# Reading an antibody interface, change by change

Target, a gliding motility-associated C-terminal domain-containing protein from Cyclobacteriaceae: MIVRVTDRDGNTLDKFFEISRFRQDINEIEVFNTFTPDGDGMNDTWGVPEIRFYRGARVQVFERSGERVFYTEDPDVRWDGTYQGKELPVGTYYWVLELRETGETRRGMLNLIRK

Starting antibody Fv: VH: QVQLVQSGAEVKKPGSSVKVSCKASGGSLGVHRYSWVRQAPGQGLEWMGWIMPIIGLPNYAQKFQGRVIITADESSNTAYMELNSLKSEDTAVYYCAKSLGYDDNDPYKPLGGGMEIWGQGTMVTVSS VL: DIVLTQTPLSLPVSLGDQASISCRSSQSLLNYFGYNSLHWYLQKPGQSPKLLIYKASNRASGVPDRFSGSGSGTDFTLKISRVEAEDLGVYFCSQDVNPDSITFGAGTKLELK

Modelled complex:
Amino acid sequence: MIVRVTDRDGNTLDKFFEISRFRQDINEIEVFNTFTPDGDGMNDTWGVPEIRFYRGARVQVFERSGERVFYTEDPDVRWDGTYQGKELPVGTYYWVLELRETGETRRGMLNLIRK
Amino acid sequence: QVQLVQSGAEVKKPGSSVKVSCKASGGSLGVHRYSWVRQAPGQGLEWMGWIMPIIGLPNYAQKFQGRVIITADESSNTAYMELNSLKSEDTAVYYCAKSLGYDDNDPYKPLGGGMEIWGQGTMVTVSS
Amino acid sequence: DIVLTQTPLSLPVSLGDQASISCRSSQSLLNYFGYNSLHWYLQKPGQSPKLLIYKASNRASGVPDRFSGSGSGTDFTLKISRVEAEDLGVYFCSQDVNPDSITFGAGTKLELK
């Protein structure tokens, strides 16, 4: 499907769209279990960008007392290891990935490391 | 509102085991933390451990490490606590309790360890 | 383990009185998220405990506004502005600043004179 966008000056841009099926198997999503929010430019954030291919996916991260420290339905939103602007301690956190329409879930540990 | 319904009273001999169930009704087990707390006759409250069923990892009080097994079955919305090698001092009412949680429509609702909903309790009597 | 000390252990009252119950902790209950992990429960005779106050000062759903919680760090207070008959029972404080070691106070029995 081709969509032509014209601005107010008459310039055009053709945008190609491919209608894609959403993926069905939540187990195919790669979820990394470690990140290092230490400001070195490498693995400073954590996310699950592949949720863009799934309908109704959400990602949550919990700390071991049960507080939810991260929540997103947006594949482009990533966690920097903070909660309300405050850096969280190094240690093990728990991620939960859920397809809200089917109730399918995956879960795992997430290691937050600094230096 | 979620309700927690526990299995019935049990009489056990020393050295045996007991497994108490805690069924959630009116909602899924979800992201909630389910704690097990006991109360010996005439005594205060004693925390035994908890589980977050969606994560599936239990956490046990040091006193019960090695004797307690806490599990959850999301398909039946039921949490379980098994206490092994029973002694007479294990005679108590055993409670399951659900902490405050997040639902699908309130991602900003704060969570804490406060135990919002309690089961009715299960009396376990250990005697010869 | 963090020890919670409640005072008094018994609090005789008349209906309509103001009541005040103290919970003191052996360590600070202020957690990394910036709140006090201190909660208050009421257990009426023959019943399960009921959550009244969570995170030191927040009333649980359905709890009347005559109940208020205050304090921070190691010193916490539960107040009942006007005691009613349904308020009688045993009050417990509890902490989970470290979720590996949840503890309770010994309880305060609120009873009629």

The site spans target strands bearing F62, Y94, V96 and R107, the R64–R68 loop, and a second loop around K86. Antibody residues are marked HC (heavy chain) or LC (light chain) and numbered sequentially along each chain; unmarked residues are the target's. All structures and binding outcomes here come from a prediction model, not from experiments. Each design is compared with the baseline, the best so far.

## 1. HC R33A

HC R33, in CDR-H1, hydrogen-bonds to the S65 backbone. Can alanine stand in? The change is predicted to be very harmful, and the antibody cannot be placed reliably. The arginine probably anchors it to this loop.

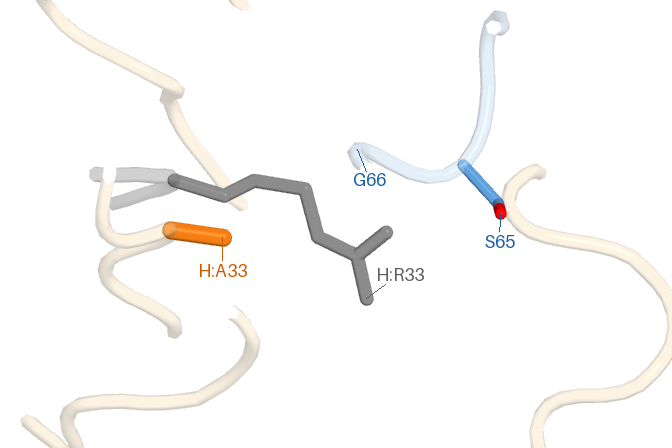
HC R33A near target S65 and G66, with the old side chain gray, the new one orange and target residues blue. Each close-up shows one of several predicted models, with close polar atoms joined by dashes; only those that persist from model to model count as bonds in the text.

## 2. HC G112R

In CDR-H3, HC G112 grazes E67. What does a positive charge do here? It is predicted to be harmless, but no improvement. The arginine finds no lasting partner, suggesting that proximity to an acid does not ensure a salt bridge.

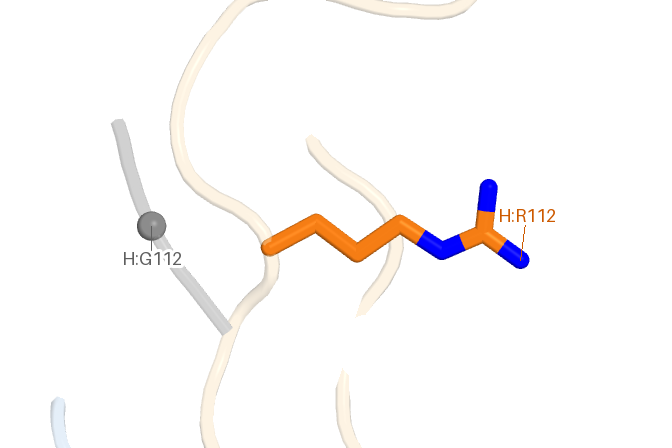
HC G112R, with the old binder laid onto the new pose.

## 3. HC R33N + HC D106Y

HC R33 bonds to S65, while HC D106 in CDR-H3 brushes R68. How do asparagine and tyrosine fare? The pair is predicted to be very harmful, leaving the pose uncertain. Asparagine may be too short to replace arginine, though the tyrosine could also contribute.

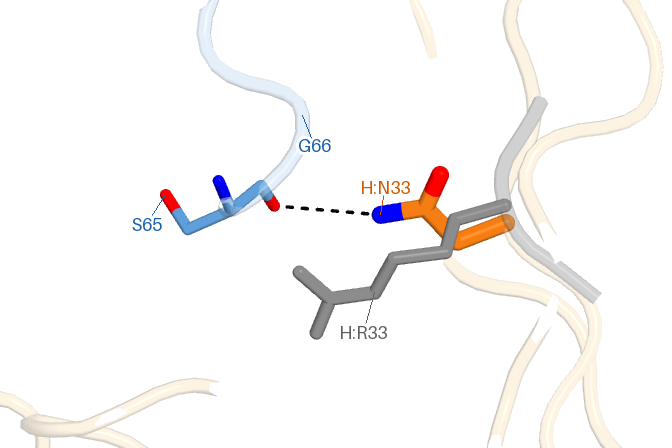
HC R33N near target S65 and G66.

## 4. HC D106H

What if HC D106, at the edge of R68, alone becomes histidine? This is predicted to be harmless. Histidine stays just as peripheral, so the acid seems dispensable. Elsewhere, HC Y102 gains hydrogen bonds while two others disappear.

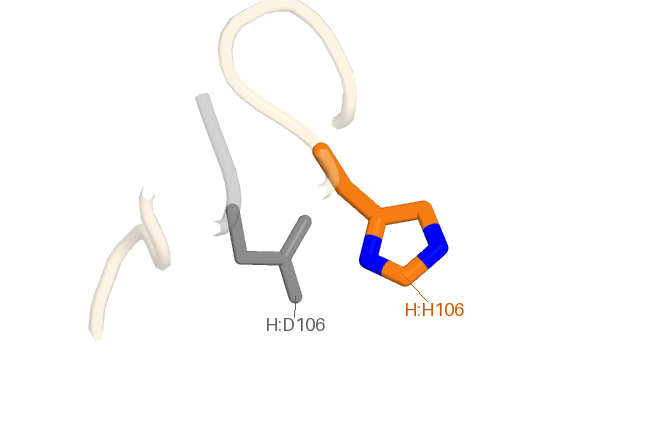
HC D106H in close-up.

## 5. LC Y32F

In CDR-L1, LC Y32 lies along K86 through P89 and hydrogen-bonds to the K86 and E87 backbones. What does removing its hydroxyl do? The change is predicted to be helpful and joins the baseline. Phenylalanine gives up the E87 bond and P89 contact, keeps the backbone bond to K86, and reaches Y83. HC Y102 also bonds to G66 and E67. Ring packing apparently matters more here than the hydroxyl.

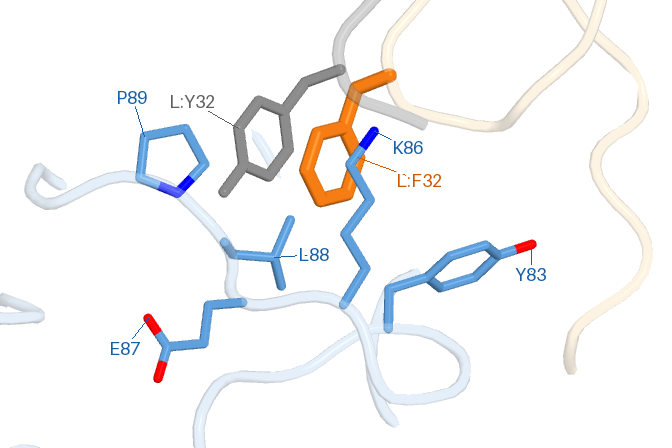
LC Y32F with target Y83 and K86 through P89.

## 6. HC W50Y

HC W50, in CDR-H2, rests against S65. Will a smaller aromatic serve? Tyrosine is predicted to be harmless, without earning a place. It only skims R64 and S65, so close packing here may be optional.

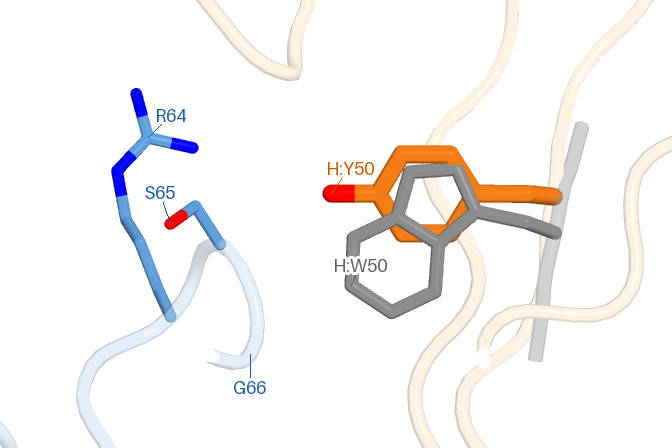
HC W50Y beside target R64, S65 and G66.

## 7. HC V31Y + HC L57I

HC V31 in CDR-H1 touches F62, and HC L57 in CDR-H2 lightly meets Y94 and M109. What comes of enlarging one and reshaping the other? Together they are predicted to be helpful, and both carry forward. Tyrosine packs against Q60 and F62 and hydrogen-bonds to R58, Q60 and E98, while isoleucine settles against Y94. A ring with a polar tip plausibly suits this mixed surface, but either change could supply the gain.

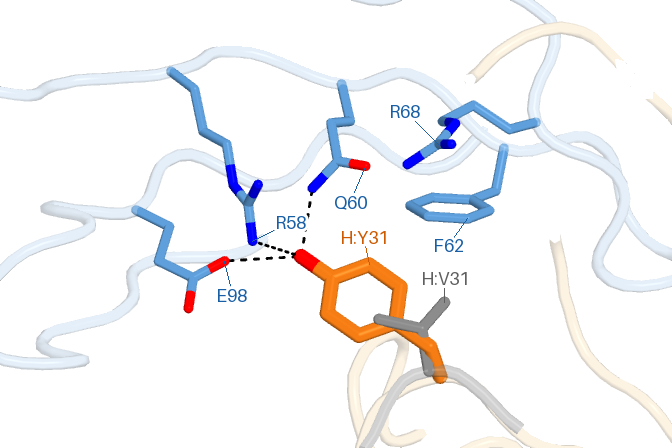
HC V31Y among target R58, Q60, F62, R68 and E98.

## 8. HC W50S + LC F33L

HC W50 meets S65, and LC F33 in CDR-L1 contacts E63, E67, V69 and Y83. Are their rings needed? Replacing both is predicted to be very harmful. Serine loses touch, leucine keeps only E67 and Y83, and neighboring LC F32 releases K86. Lost bulk is a likely cause, though the two effects cannot be separated.

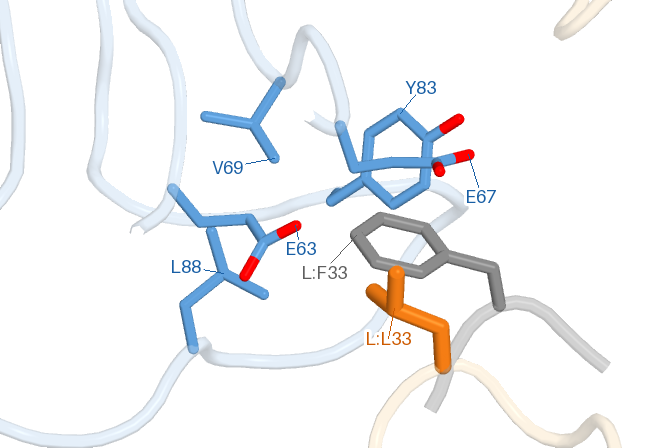
LC F33L with target E63, E67, V69, Y83 and L88.

## 9. HC I55V + LC Y35H

HC I55 in CDR-H2 sits against F62 and Y94; LC Y35 in CDR-L1 hydrogen-bonds to E67. What happens when both shrink? The prediction is that this is harmful. Valine retains both partners, whereas histidine makes no stable contact. That points toward the lost E67 bond without clearing valine.

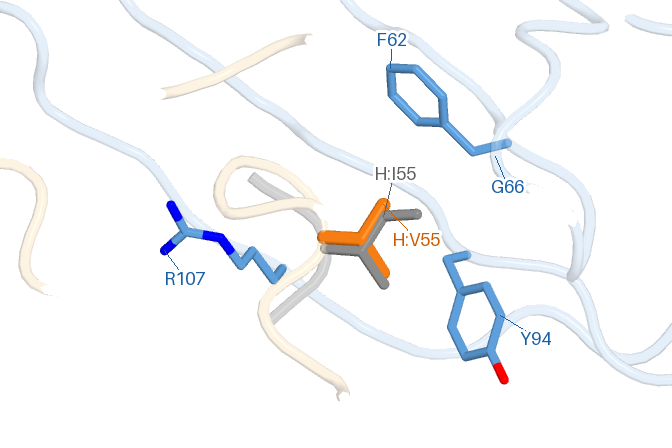
HC I55V near target F62, G66, Y94 and R107.

## 10. HC R33L + HC I54L

HC R33 holds S65, while HC I54 in CDR-H2 contacts F62 and V96 and bonds to R107 through its backbone. How do two leucines compare? They are predicted to be very harmful. HC L54 preserves its contacts, but HC L33 merely brushes S65 and G66. Its side chain cannot hydrogen-bond, making it the likelier cause.

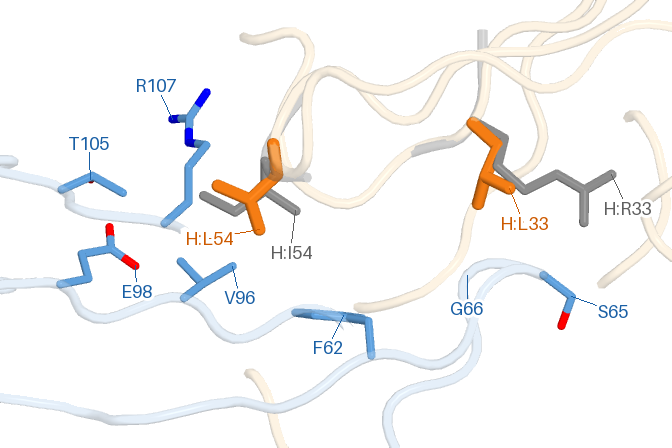
HC I54L + HC R33L near target F62, S65, G66, V96 and R107.

## 11. LC S37Y

LC S37, in CDR-L1, has no regular target partner. What does a longer reach bring? Tyrosine is predicted to be harmful. It hydrogen-bonds to E67, and LC K55 gains a salt bridge there, but LC Y35 loses its own bond. The newcomer may displace a better-placed partner.

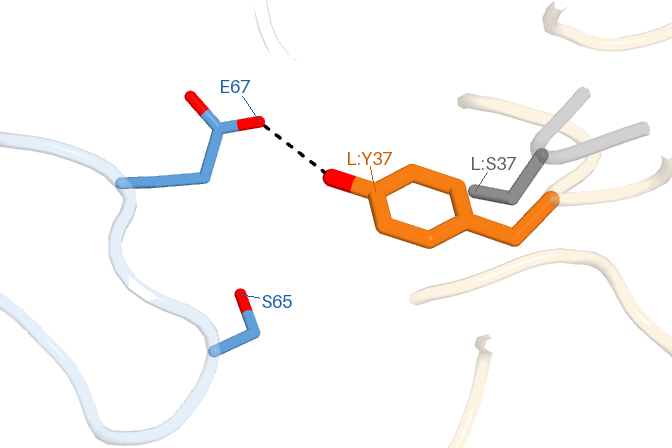
LC S37Y beside target S65 and E67.

## 12. HC G56V

HC G56, in CDR-H2, just reaches R107. Is there room for valine? The change is predicted to be harmless and is not kept. Valine leans against R107 while HC I54 loses F62, perhaps an even trade.

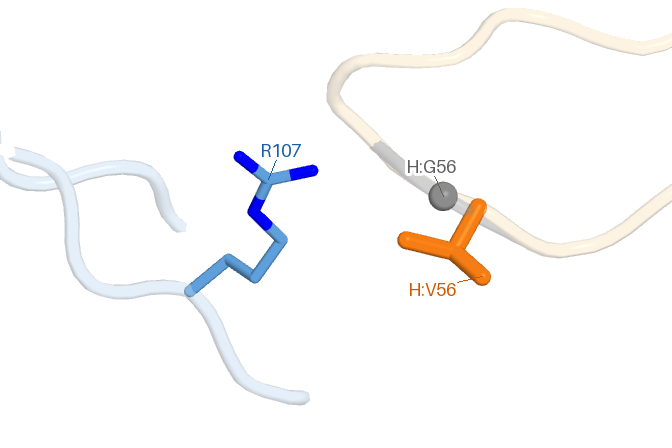
HC G56V beside target R107.

## 13. HC I55W + LC Y35Q

HC I55 touches F62 and Y94, and LC Y35 bonds to E67. What about tryptophan and glutamine? This combination is predicted to be very harmful. Tryptophan leaves F62 for G108 and M109 while keeping Y94, neighboring CDR-H2 contacts vanish, and glutamine misses E67. Crowding and the lost bond may both matter.

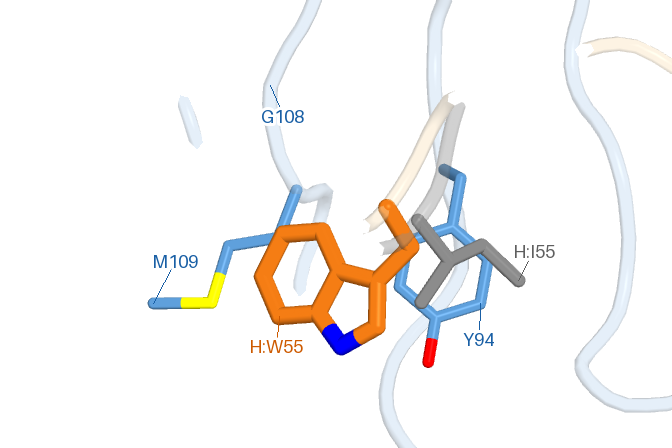
HC I55W with target Y94, G108 and M109, the old binder laid onto the new pose.

## 14. HC R33E + HC P53G

HC R33 bonds to S65, and HC P53 in CDR-H2 now only grazes R107. What follows a charge reversal and a more flexible backbone? The predicted effect is very harmful, with no dependable pose. Glutamate cannot donate arginine's hydrogen bond, which could be explanation enough; the glycine's role is unresolved.

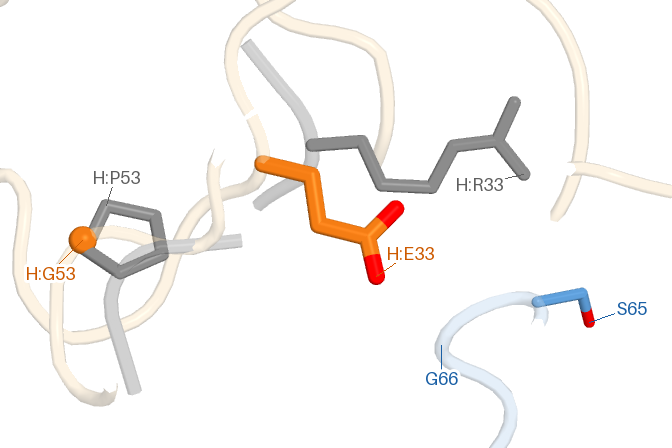
HC R33E + HC P53G near target S65 and G66, the variant laid onto the earlier pose.

## 15. HC Y31V + HC I55L

HC Y31 contacts F62 and bonds to R58, Q60 and E98, while HC I55 meets F62 and Y94. How do valine and leucine perform? They are predicted to be harmful. Leucine keeps both partners, but valine retains only F62. This supports a role for the tyrosine's polar contacts without isolating it.

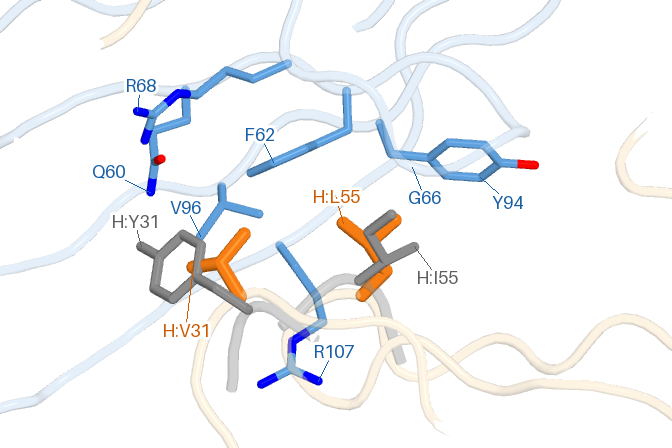
HC I55L + HC Y31V near target Q60, F62, Y94 and V96.

## 16. HC I55E

Can glutamate take the place of HC I55 against F62 and Y94? It is predicted to be very harmful, and no trustworthy pose emerges. Burying a charge against two aromatic rings is probably too costly.

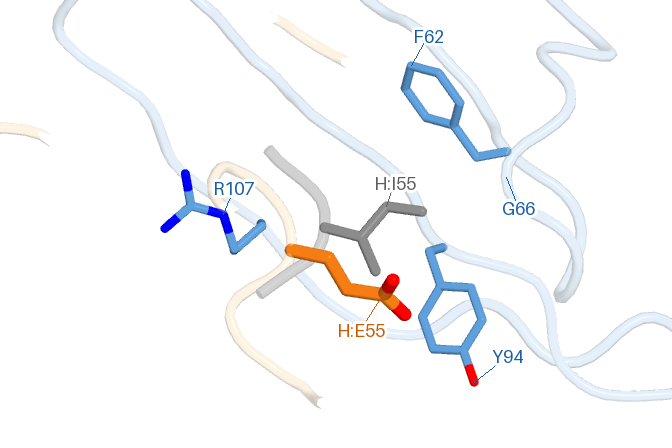
HC I55E near target F62, G66, Y94 and R107, the variant laid onto the earlier pose.

## 17. HC P58I

HC P58, in CDR-H2, makes no consistent target contact. Does replacing it matter? Isoleucine is predicted to be helpful and enters the baseline, although it too stays clear of the target. HC Y31 gains V96, HC I57 gains R64, and HC P53 bonds to R107. Other contacts go, including HC Y31's bond to R58 and LC D100's salt bridge with R64. The loop may settle differently without proline, but the contacts do not clearly explain the gain.

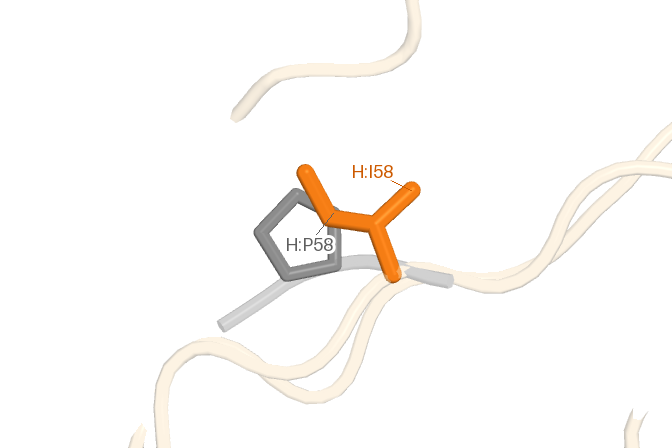
HC P58I in close-up.

## What this target wants

The best design carries HC V31Y + HC L57I + HC P58I + LC Y32F. It is predicted to be far better than the start, with a confidently modelled interface.

Its sequence: VH: QVQLVQSGAEVKKPGSSVKVSCKASGGSLGYHRYSWVRQAPGQGLEWMGWIMPIIGIINYAQKFQGRVIITADESSNTAYMELNSLKSEDTAVYYCAKSLGYDDNDPYKPLGGGMEIWGQGTMVTVSS VL: DIVLTQTPLSLPVSLGDQASISCRSSQSLLNFFGYNSLHWYLQKPGQSPKLLIYKASNRASGVPDRFSGSGSGTDFTLKISRVEAEDLGVYFCSQDVNPDSITFGAGTKLELK

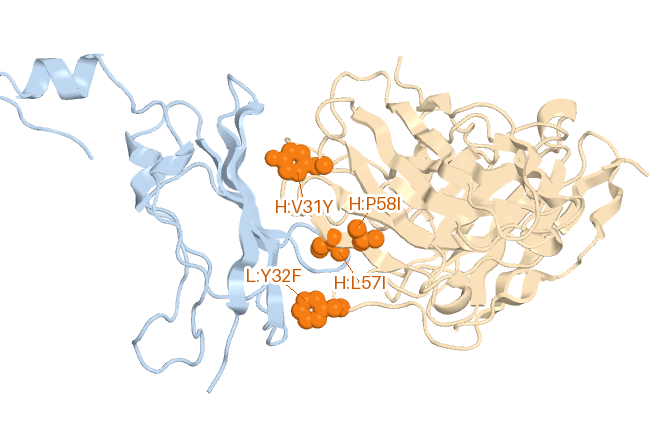
The final complex, target pale blue and binder pale orange, with changed side chains as orange spheres.

The predictions favor arginine at HC 33, bonding to the S65 backbone; every design lacking it fares far worse. They favor medium-sized hydrophobic residues at HC 54, 55 and 57 over F62, Y94 and V96, and isoleucine over proline at HC 58. Phenylalanine suits LC 32, against Y83 and the K86 loop.

Evidence from paired changes also favors tyrosine at HC 31 for Q60 and E98, tyrosine at LC 35 for E67, and aromatic rings at LC 33 and HC 50. In the final model, HC Y102, D104, P107 and Y108 extend the interface across R58 and R68 through Y71, though their importance is untested.

The predictions argue against replacing HC R33, putting an acid or possibly a bulky ring at HC 55, and crowding E67 from LC 37.